# Minibinder mutations against a ribonuclease P protein

The target was the protein component of ribonuclease P from Selenomonadales, part of the enzyme that trims the 5′ leader from precursor tRNA. Its binding site was an exposed sheet bordered by helices and loops rich in lysine and arginine.

Target sequence: MCSVLSLKKSDKLRKNKSFQAVYKGGKSVSNRLLVLYMLPNQSNSNKIGFAAGKKLGNAVVRNRVKRMMREVFRLNRDKLPHGYDFILVGRKPVVEVKTQEVASAFLNLCGRMFRTNAERQ

Starting minibinder, 69 residues: QSKNEVYEIPDRDADYLLLGLILEDEVDENAPKSEQERLYKLISDGIKKLMEKNGASPLAFDIYKDYLE

Predicted structure:
Amino acid sequence: MCSVLSLKKSDKLRKNKSFQAVYKGGKSVSNRLLVLYMLPNQSNSNKIGFAAGKKLGNAVVRNRVKRMMREVFRLNRDKLPHGYDFILVGRKPVVEVKTQEVASAFLNLCGRMFRTNAERQ
Amino acid sequence: QSKNEVYEIPDRDADYLLLGLILEDEVDENAPKSEQERLYKLISDGIKKLMEKNGASPLAFDIYKDYLE
């Protein structure tokens, strides 16, 4: 009786509004190995998510990719600005590489995303 | 030809790709494998249709093929 009506205006509407706010502030860059999403948040801390789409391989392969990306993030978190959530996504070629190559790809994206025009003048 | 090049992804294309990953994460890993595969295909096909309808860039389709197709 009441449960159907109580869900009508509930958390789904709030999640949609949060999703729209993410859309307006986001930036995304890619290279051959990775995609990096930068999504504004309403806190002073950074959170990062790691994703490996189902087409990269089975669970063993996807978990290895996520572990490599998590290790690279942990060692290089000082490269990220505050006040944003990040999502790091492995592209297909990443399944064939080692963590050092993932680190180079991550730093390459960070350099592009956060480098200022002042350094080019 | 894009060995070390970095590309910016148009915002709408990035949103479609991110939506696909979010939907995949909602699939119940404890469901039967045939049901999981059906839902993953539904997600993959849906994202592709959205990207095609909205004229997504070739870069977005390359990324889509890497982890959603």
């Amino acid at each position: 009786m009441c449960s159907v009506l109580s869900l009508k205006k509930s958390d789904k509407l709030r999640k949609n509004k949060s999703f729209q706010a993410v859309y307006k502030g986001g930036k995304s860059v890619s290279n051959r190995l990775l995609v990096l999403y930068m999504l504004p948040n309403q806190s002073n801390s950074n959170k990062i998510g790691f994703a490996a789409g189902k087409k990269l391989g089975n669970a063993v392969v996807r978990n290895r990719v996520k572990r490599m990306m998590r290790e690279v993030f942990r060692l290089n978190r000082d490269k990220l600005p505050h006040g944003y959530d990040f999502i790091l996504v492995g592209r297909k070629p990443v399944v064939e590489v080692k963590t050092q190559e993932v680190a180079s790809a991550f730093l390459n994206l960070c350099g592009r995303m956060f480098r200022t025009n002042a350094e080019r003048q | 030809q894009s060995k070390n090049e970095v590309y910016e992804i148009p915002d709408r294309d990035a949103d479609y790709l991110l939506l696909g990953l979010i939907l995949e994460d909602e699939v119940d890993e404890n469901a039967p494998k045939s049901e999981q595969e059906r839902l993953y295909k539904l997600i993959s096909d849906g994202i592709k249709k959205l990207m095609e309808k909205n004229g997504a860039s070739p870069l977005a389709f390359d990324i889509y093929k890497d982890y959603l197709e």

Initially, the binder's N-terminal loop paired with the target strand from Ser28 to Ser30. Helix 1 lay across target Tyr23, Tyr37, Ile87 and Val89, helix 2 met target Lys54, and helix 3 reached target Val35, Arg91 and Lys92.

All structures and binding effects were computed, and none was tested experimentally. Each candidate introduced binder mutations into the incumbent, the best design up to then, and was compared with it.

## Val6His and Tyr40Gln

Val6His with Tyr40Gln was predicted to diminish binding sharply. Binder Val6 had nestled against target Val29, Asn108, Leu109 and Arg112, while Tyr40 in helix 2 had hydrogen-bonded to target Lys54. The candidate had no reliable pose, but these more polar replacements may have weakened packing at either site.

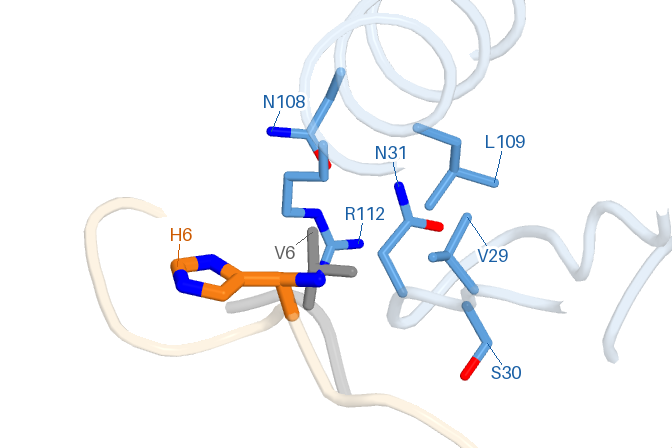
Val6His, with the old side chain in gray and the new in orange, beside target Val29, Asn108, Leu109 and Arg112 in blue. Only one of the repeated predictions is pictured each time, with dashes for its possible hydrogen bonds; some don't hold up in repeat predictions, and the text doesn't count them.

## Glu24Asp and Leu68Phe

Glu24Asp and Leu68Phe brought a large predicted gain, and both were carried forward. In helix 1, the shorter aspartate stayed against target Lys54 but lost glutamate's hydrogen bond to that residue's backbone. Position 68 in helix 3 only grazed target Lys55 before and after, and binder Glu69 lost its backbone hydrogen bond to that lysine. These contacts did not explain the gain.

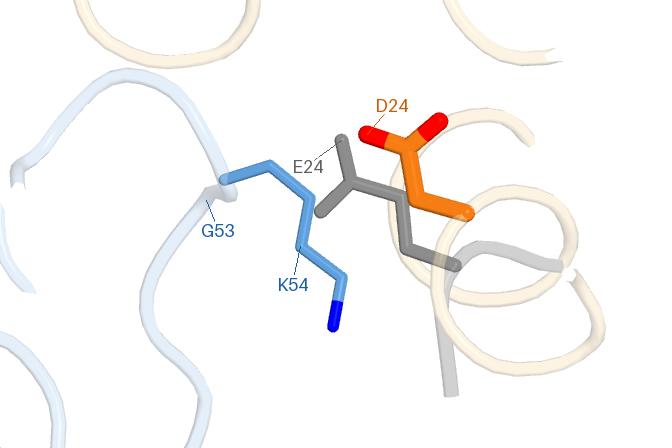
Glu24Asp beside target Gly53 and Lys54.

## Val6Arg and Asp25Tyr

The pairing of Val6Arg and Asp25Tyr was predicted to be highly deleterious. No dependable complex emerged. Arginine would have put a long, positive side chain where valine had fitted against target Leu109 and Arg112, plausibly causing crowding or repulsion. Binder Asp25 had only brushed target Lys54, though its replacement could also have contributed.

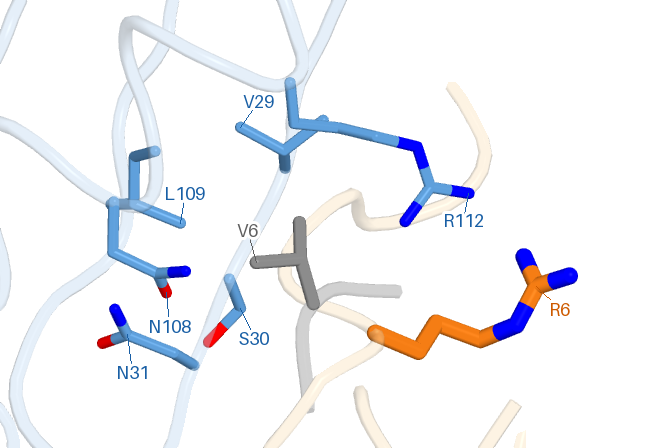
Val6Arg overlaid on the incumbent's pose, near target Val29, Leu109 and Arg112.

## Asp66Tyr and Tyr67Phe

Asp66Tyr and Tyr67Phe, neighbors in helix 3, produced a large predicted loss. Asp66 had formed a salt bridge with target Arg91 and a hydrogen bond to the backbone of target Lys92; Tyr67 had hydrogen-bonded to target Tyr37. The mutations removed both the carboxylate and the hydroxyl, and the candidate's placement was too uncertain to show which mattered.

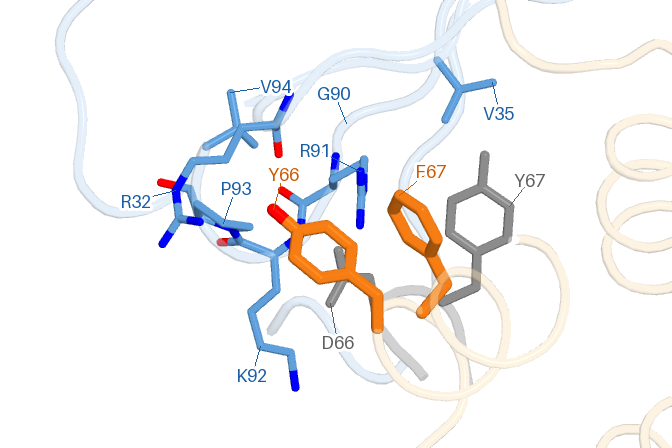
Asp66Tyr and Tyr67Phe superimposed on the incumbent's pose, with target Val35, Arg91 and Lys92.

## Tyr7Ser and Leu21Pro

Together, Tyr7Ser and Leu21Pro were predicted to be severely damaging. Binder Tyr7 had bonded to target Ser30 through the backbone, which serine could also do. Leu21 had rested on target Val89, and proline there probably distorted helix 1, although no trustworthy pose was available to check this.

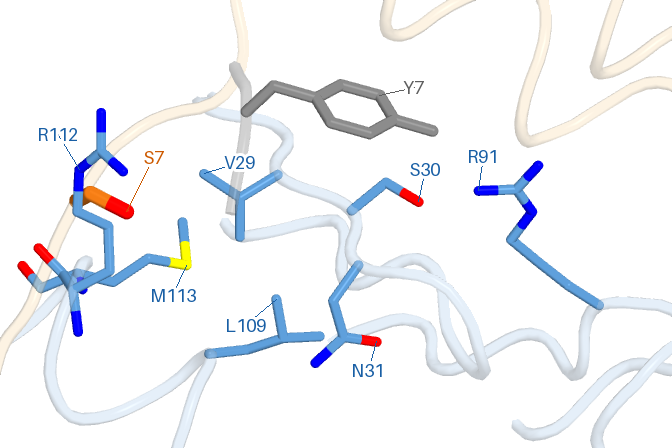
Tyr7Ser laid onto the incumbent's pose, near target Val29, Ser30 and Asn31.

## Lys3Arg and Glu8His

A large predicted loss followed Lys3Arg and Glu8His in the N-terminal loop. Position 3 remained at the fringe of target Arg32, while His8 kept faint contact with target Ser28 and Val29 but no longer reached Lys27. The binder also shifted on the target. Removing an acid near a basic surface may have hurt, but such light contacts explained little.

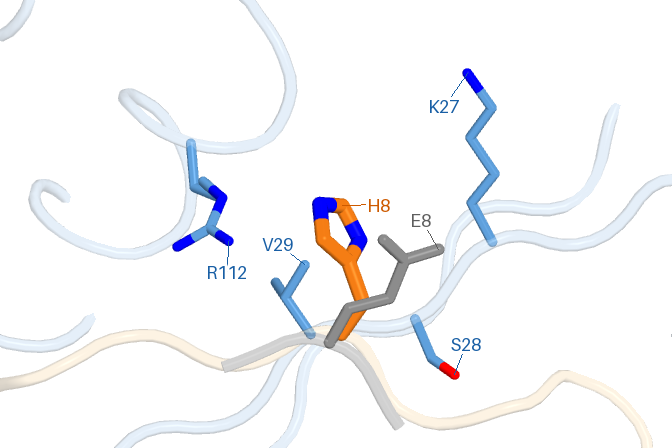
Glu8His beside target Lys27, Ser28, Val29 and Arg112.

## Val6Leu and Leu21Phe

Val6Leu combined with Leu21Phe was predicted to diminish binding greatly. Both mutations kept hydrophobic character while adding bulk, the first by target Val29 and Leu109, the second over target Val89. The binder could not be placed with confidence, suggesting that at least one site was sensitive to size or shape.

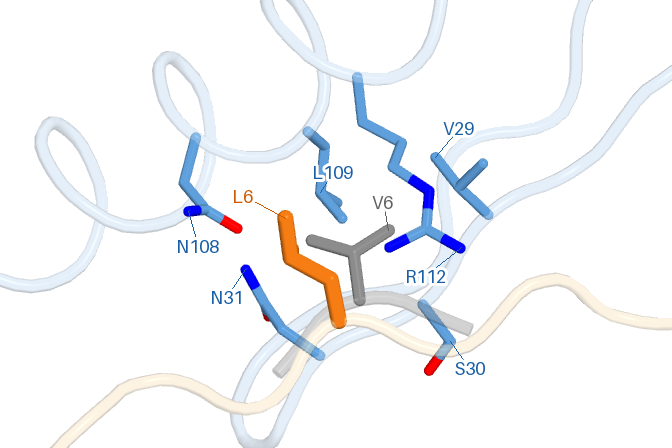
Val6Leu among target Val29, Asn108, Leu109 and Arg112.

## Asp25Val and Ile63Tyr

The candidate carrying Asp25Val and Ile63Tyr suffered a large predicted loss. Ile63 in helix 3 had sat against target Val35 and Arg91, whereas binder Asp25 had been peripheral. The new contacts were unresolved. Tyrosine may have been too bulky, or valine, a poor helix former, may have unsettled helix 1.

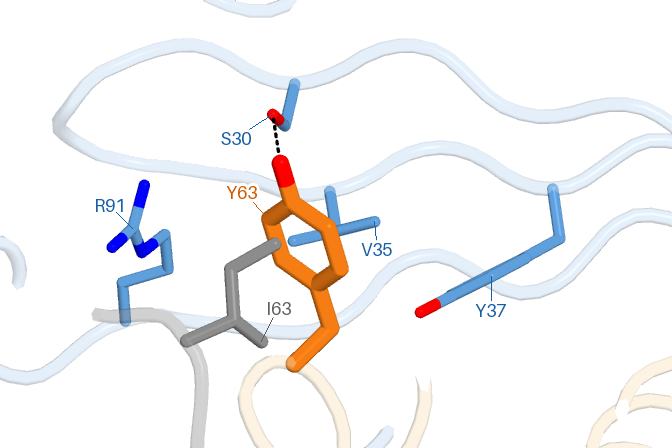
Ile63Tyr near target Ser30, Val35, Tyr37 and Arg91.

## Asn4Glu and Asp62Pro

Asn4Glu with Asp62Pro was predicted to be strongly deleterious. The original residues had made only glancing contact with target Asn108 and Arg91, respectively. The candidate had no convincing pose, perhaps because proline disturbed helix 3 just ahead of the binder's contact residues Ile63 and Asp66.

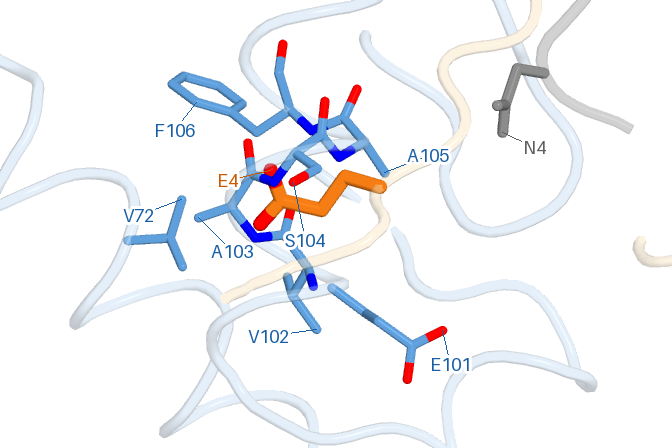
Asn4Glu overlaid on the incumbent's pose, with target Val72 and Glu101 through Phe106.

## Ile9Tyr and Asp25Gln

Ile9Tyr and Asp25Gln were predicted to be very damaging. Binder Ile9 had joined target Ser28 through a backbone hydrogen bond and leaned on Ser28 and Ser30, while binder Asp25 had scarcely reached target Lys54. A large ring at position 9 might have disrupted the strand pairing, but the resulting arrangement was uncertain.

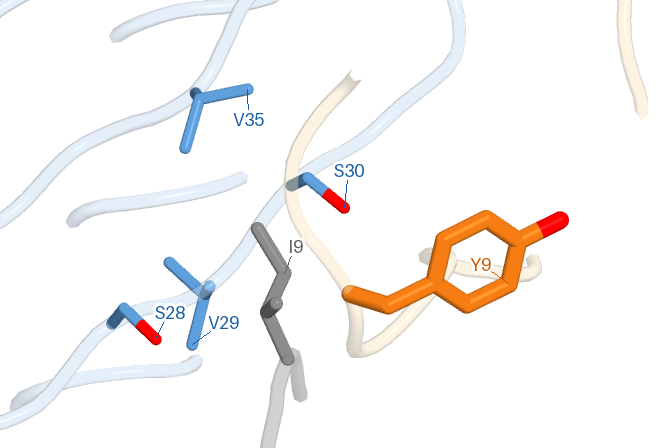
Ile9Tyr beside target Ser28, Val29, Ser30 and Val35.

## Ala14Lys and Asp62Glu

For Ala14Lys with Asp62Glu, the predicted loss was large. Ala14 in helix 1 had touched target Tyr37; lysine kept that contact and extended to target Gly26, Lys27 and Ser28. Binder position 62 stayed marginal to target Arg91. The broader contact may have come at the cost of confining a positive charge near target Lys27.

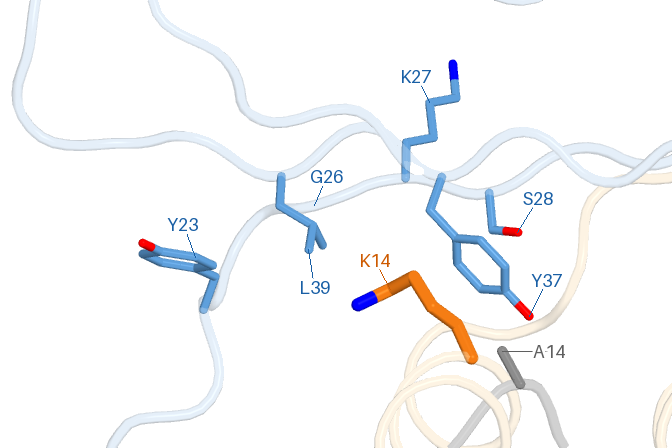
Ala14Lys among target Gly26, Lys27, Ser28 and Tyr37.

## Asp25Tyr and Asp66Trp

Asp25Tyr plus Asp66Trp was predicted to diminish binding steeply. Two binder acids became bulky aromatics, one on the margin of target Lys54 and the other formerly paired with target Arg91. With no reliable pose to inspect, loss of that salt bridge remained only a plausible explanation.

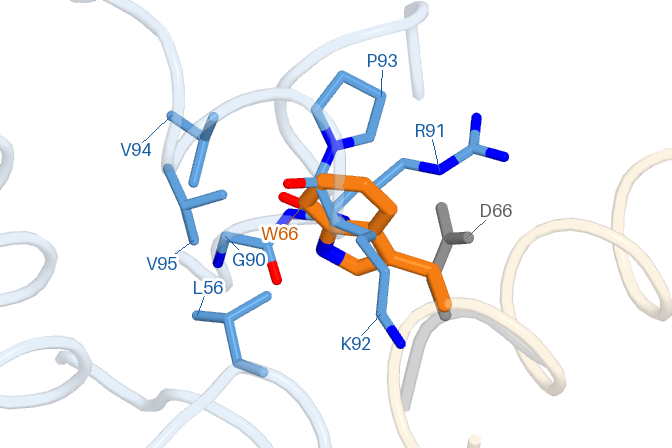
Asp66Trp superimposed on the incumbent's pose, near target Arg91, Lys92 and Pro93.

## Tyr7Phe and Tyr67Leu

Tyr7Phe and Tyr67Leu were predicted to be beneficial, and this candidate became the incumbent. Binder Phe7 kept the backbone bond to target Ser30 and added packing against it. Leu67 gave up the hydrogen bond to target Tyr37 and only skimmed target Val89. Meanwhile, the backbones of binder Ala14 and Leu18 gained hydrogen bonds to Tyr37, and binder Val6 lost its packing against target Val29. The smaller residue at 67 may have freed Tyr37 to engage helix 1, though neither mutation was tested alone.

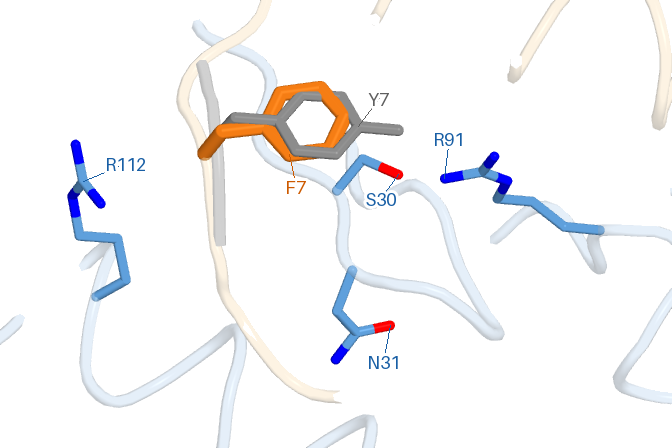
Tyr7Phe near target Ser30, Asn31, Arg91 and Arg112.

## Phe7Ser and Asp15Ala

Phe7Ser with Asp15Ala was predicted to boost binding, and both mutations were kept. Ser7 lost the ring's packing but preserved the backbone bond to target Ser30. In helix 1, Asp15 had hardly touched target Tyr23, whereas alanine settled against target Phe19, Val22 and Tyr23. Binder Val6 regained target Val29, and binder Ile22 reached target Lys15. A small nonpolar group at 15 probably suited its hydrophobic surroundings better than a carboxylate.

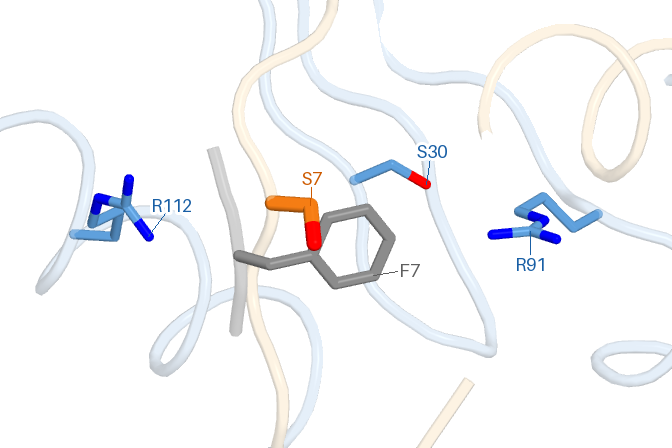
Phe7Ser near target Ser30, Arg91 and Arg112.

## Glu5Met and Ile63Met

Glu5Met and Ile63Met led to a large predicted loss. Position 5 stayed peripheral to target Ser30 and Asn31, while Met63 kept target Val35 but lost isoleucine's packing against Arg91. Binder Asp24 also lost its packing on target Lys54. These losses apparently outweighed new salt bridges from binder Glu8 to target Lys27 and Arg112, and a contact between binder Leu21 and target Val4.

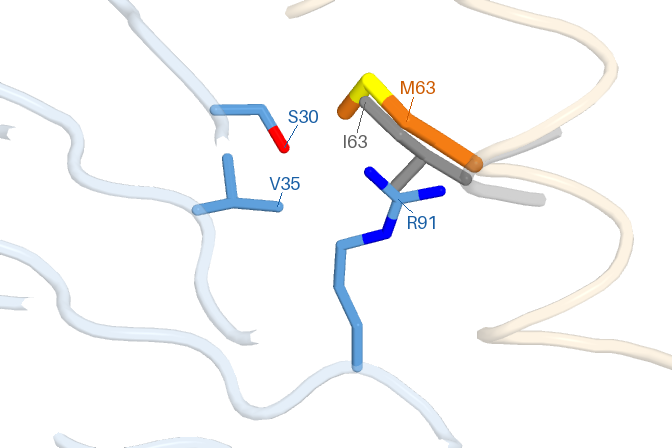
Ile63Met beside target Ser30, Val35 and Arg91.

## Glu5Arg and Asp66Lys

The charge reversals Glu5Arg and Asp66Lys were predicted to be highly damaging. Binder Glu5 had made little contact, but Asp66 had lain against target Arg91 and Lys92, forming a salt bridge with the arginine. Lysine likely turned that attraction into repulsion, although the complex could not be modeled confidently.

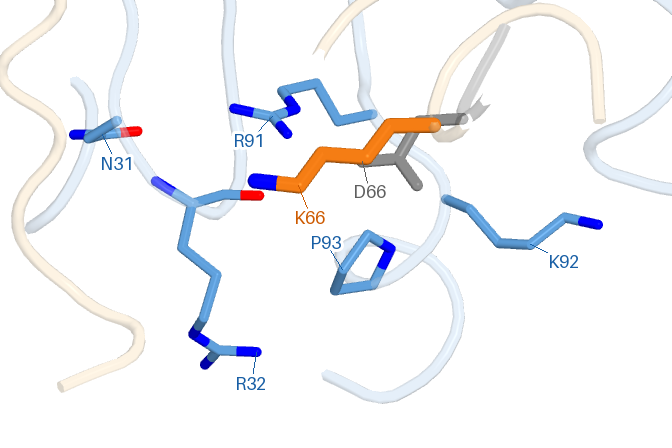
Asp66Lys laid onto the incumbent's pose, with target Arg32, Arg91 and Lys92.

## Leu18Lys and Leu21Phe

In helix 1, Leu18Lys and Leu21Phe were predicted to be severely deleterious. Leu18 had covered target Ser18, Tyr37 and Ile87, and Leu21 had met target Val89. No credible pose resulted. Burying a charge on this largely nonpolar surface, crowding it with a ring, or both could have been responsible.

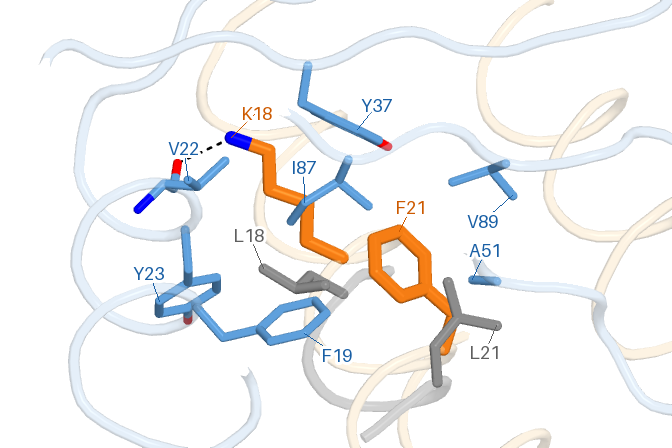
Leu18Lys and Leu21Phe near target Phe19, Tyr37, Ile87 and Val89.

## Ser7Tyr and Leu67Phe

Ser7Tyr with Leu67Phe was predicted to be roughly neutral, so the incumbent stayed. Tyr7 made the same backbone bond to target Ser30 as serine. Phe67 retained leucine's contact with target Val89 and added Val35, but binder Ile63 lost its packing on Val35, and binder Val6 lost target Asn108. The changes may simply have offset one another.

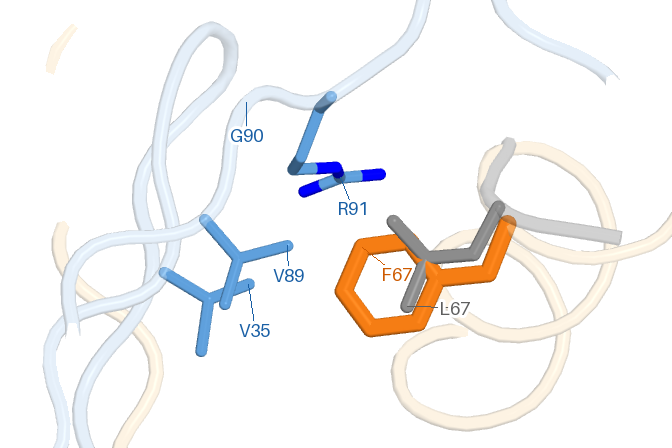
Leu67Phe beside target Val35, Val89, Gly90 and Arg91.

## The design with Tyr7Ser, Asp15Ala, Glu24Asp, Tyr67Leu and Leu68Phe

The best design overall was the candidate that introduced Phe7Ser and Asp15Ala. Its five differences from the starting design amounted to a large predicted gain, and its interface was modeled with confidence.

Final sequence: QSKNEVSEIPDRDAAYLLLGLILDDEVDENAPKSEQERLYKLISDGIKKLMEKNGASPLAFDIYKDLFE

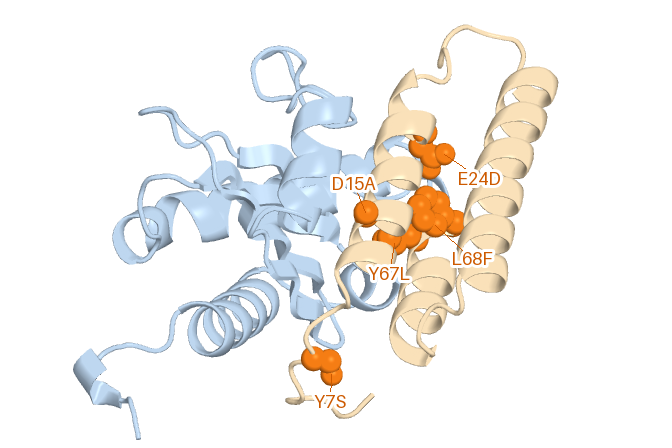
The final complex, with the target in pale blue, the binder in pale orange and the side chains that differed from the start as orange spheres.

## What the predictions favored

Along the target strand from Ser28 to Ser30, the predictions favored backbone pairing through binder positions 7 and 9, supported by the branched side chains of Val6 and Ile9. Position 7 kept its bond as serine, phenylalanine or tyrosine.

In helix 1, they favored alanine at 14 and 15, facing target Tyr37 and the patch around Phe19, and leucine at 18 and 21 over target Ile87 and Val89. In helix 3, they favored Ile63 against target Val35, Asp66 paired with target Arg91, and leucine or phenylalanine at 67. Acids complemented the basic rim: in the final model, binder Glu26 paired with target Lys12, Glu29 with target Lys54 and Arg62, and Glu37 with target Lys55.

The predictions argued against proline within the helices, larger side chains at 6, 9, 21 or 63, lysine at 14 or 18, and loss of the acid at 66. Because every candidate carried two mutations, each of these preferences remained an inference from paired changes.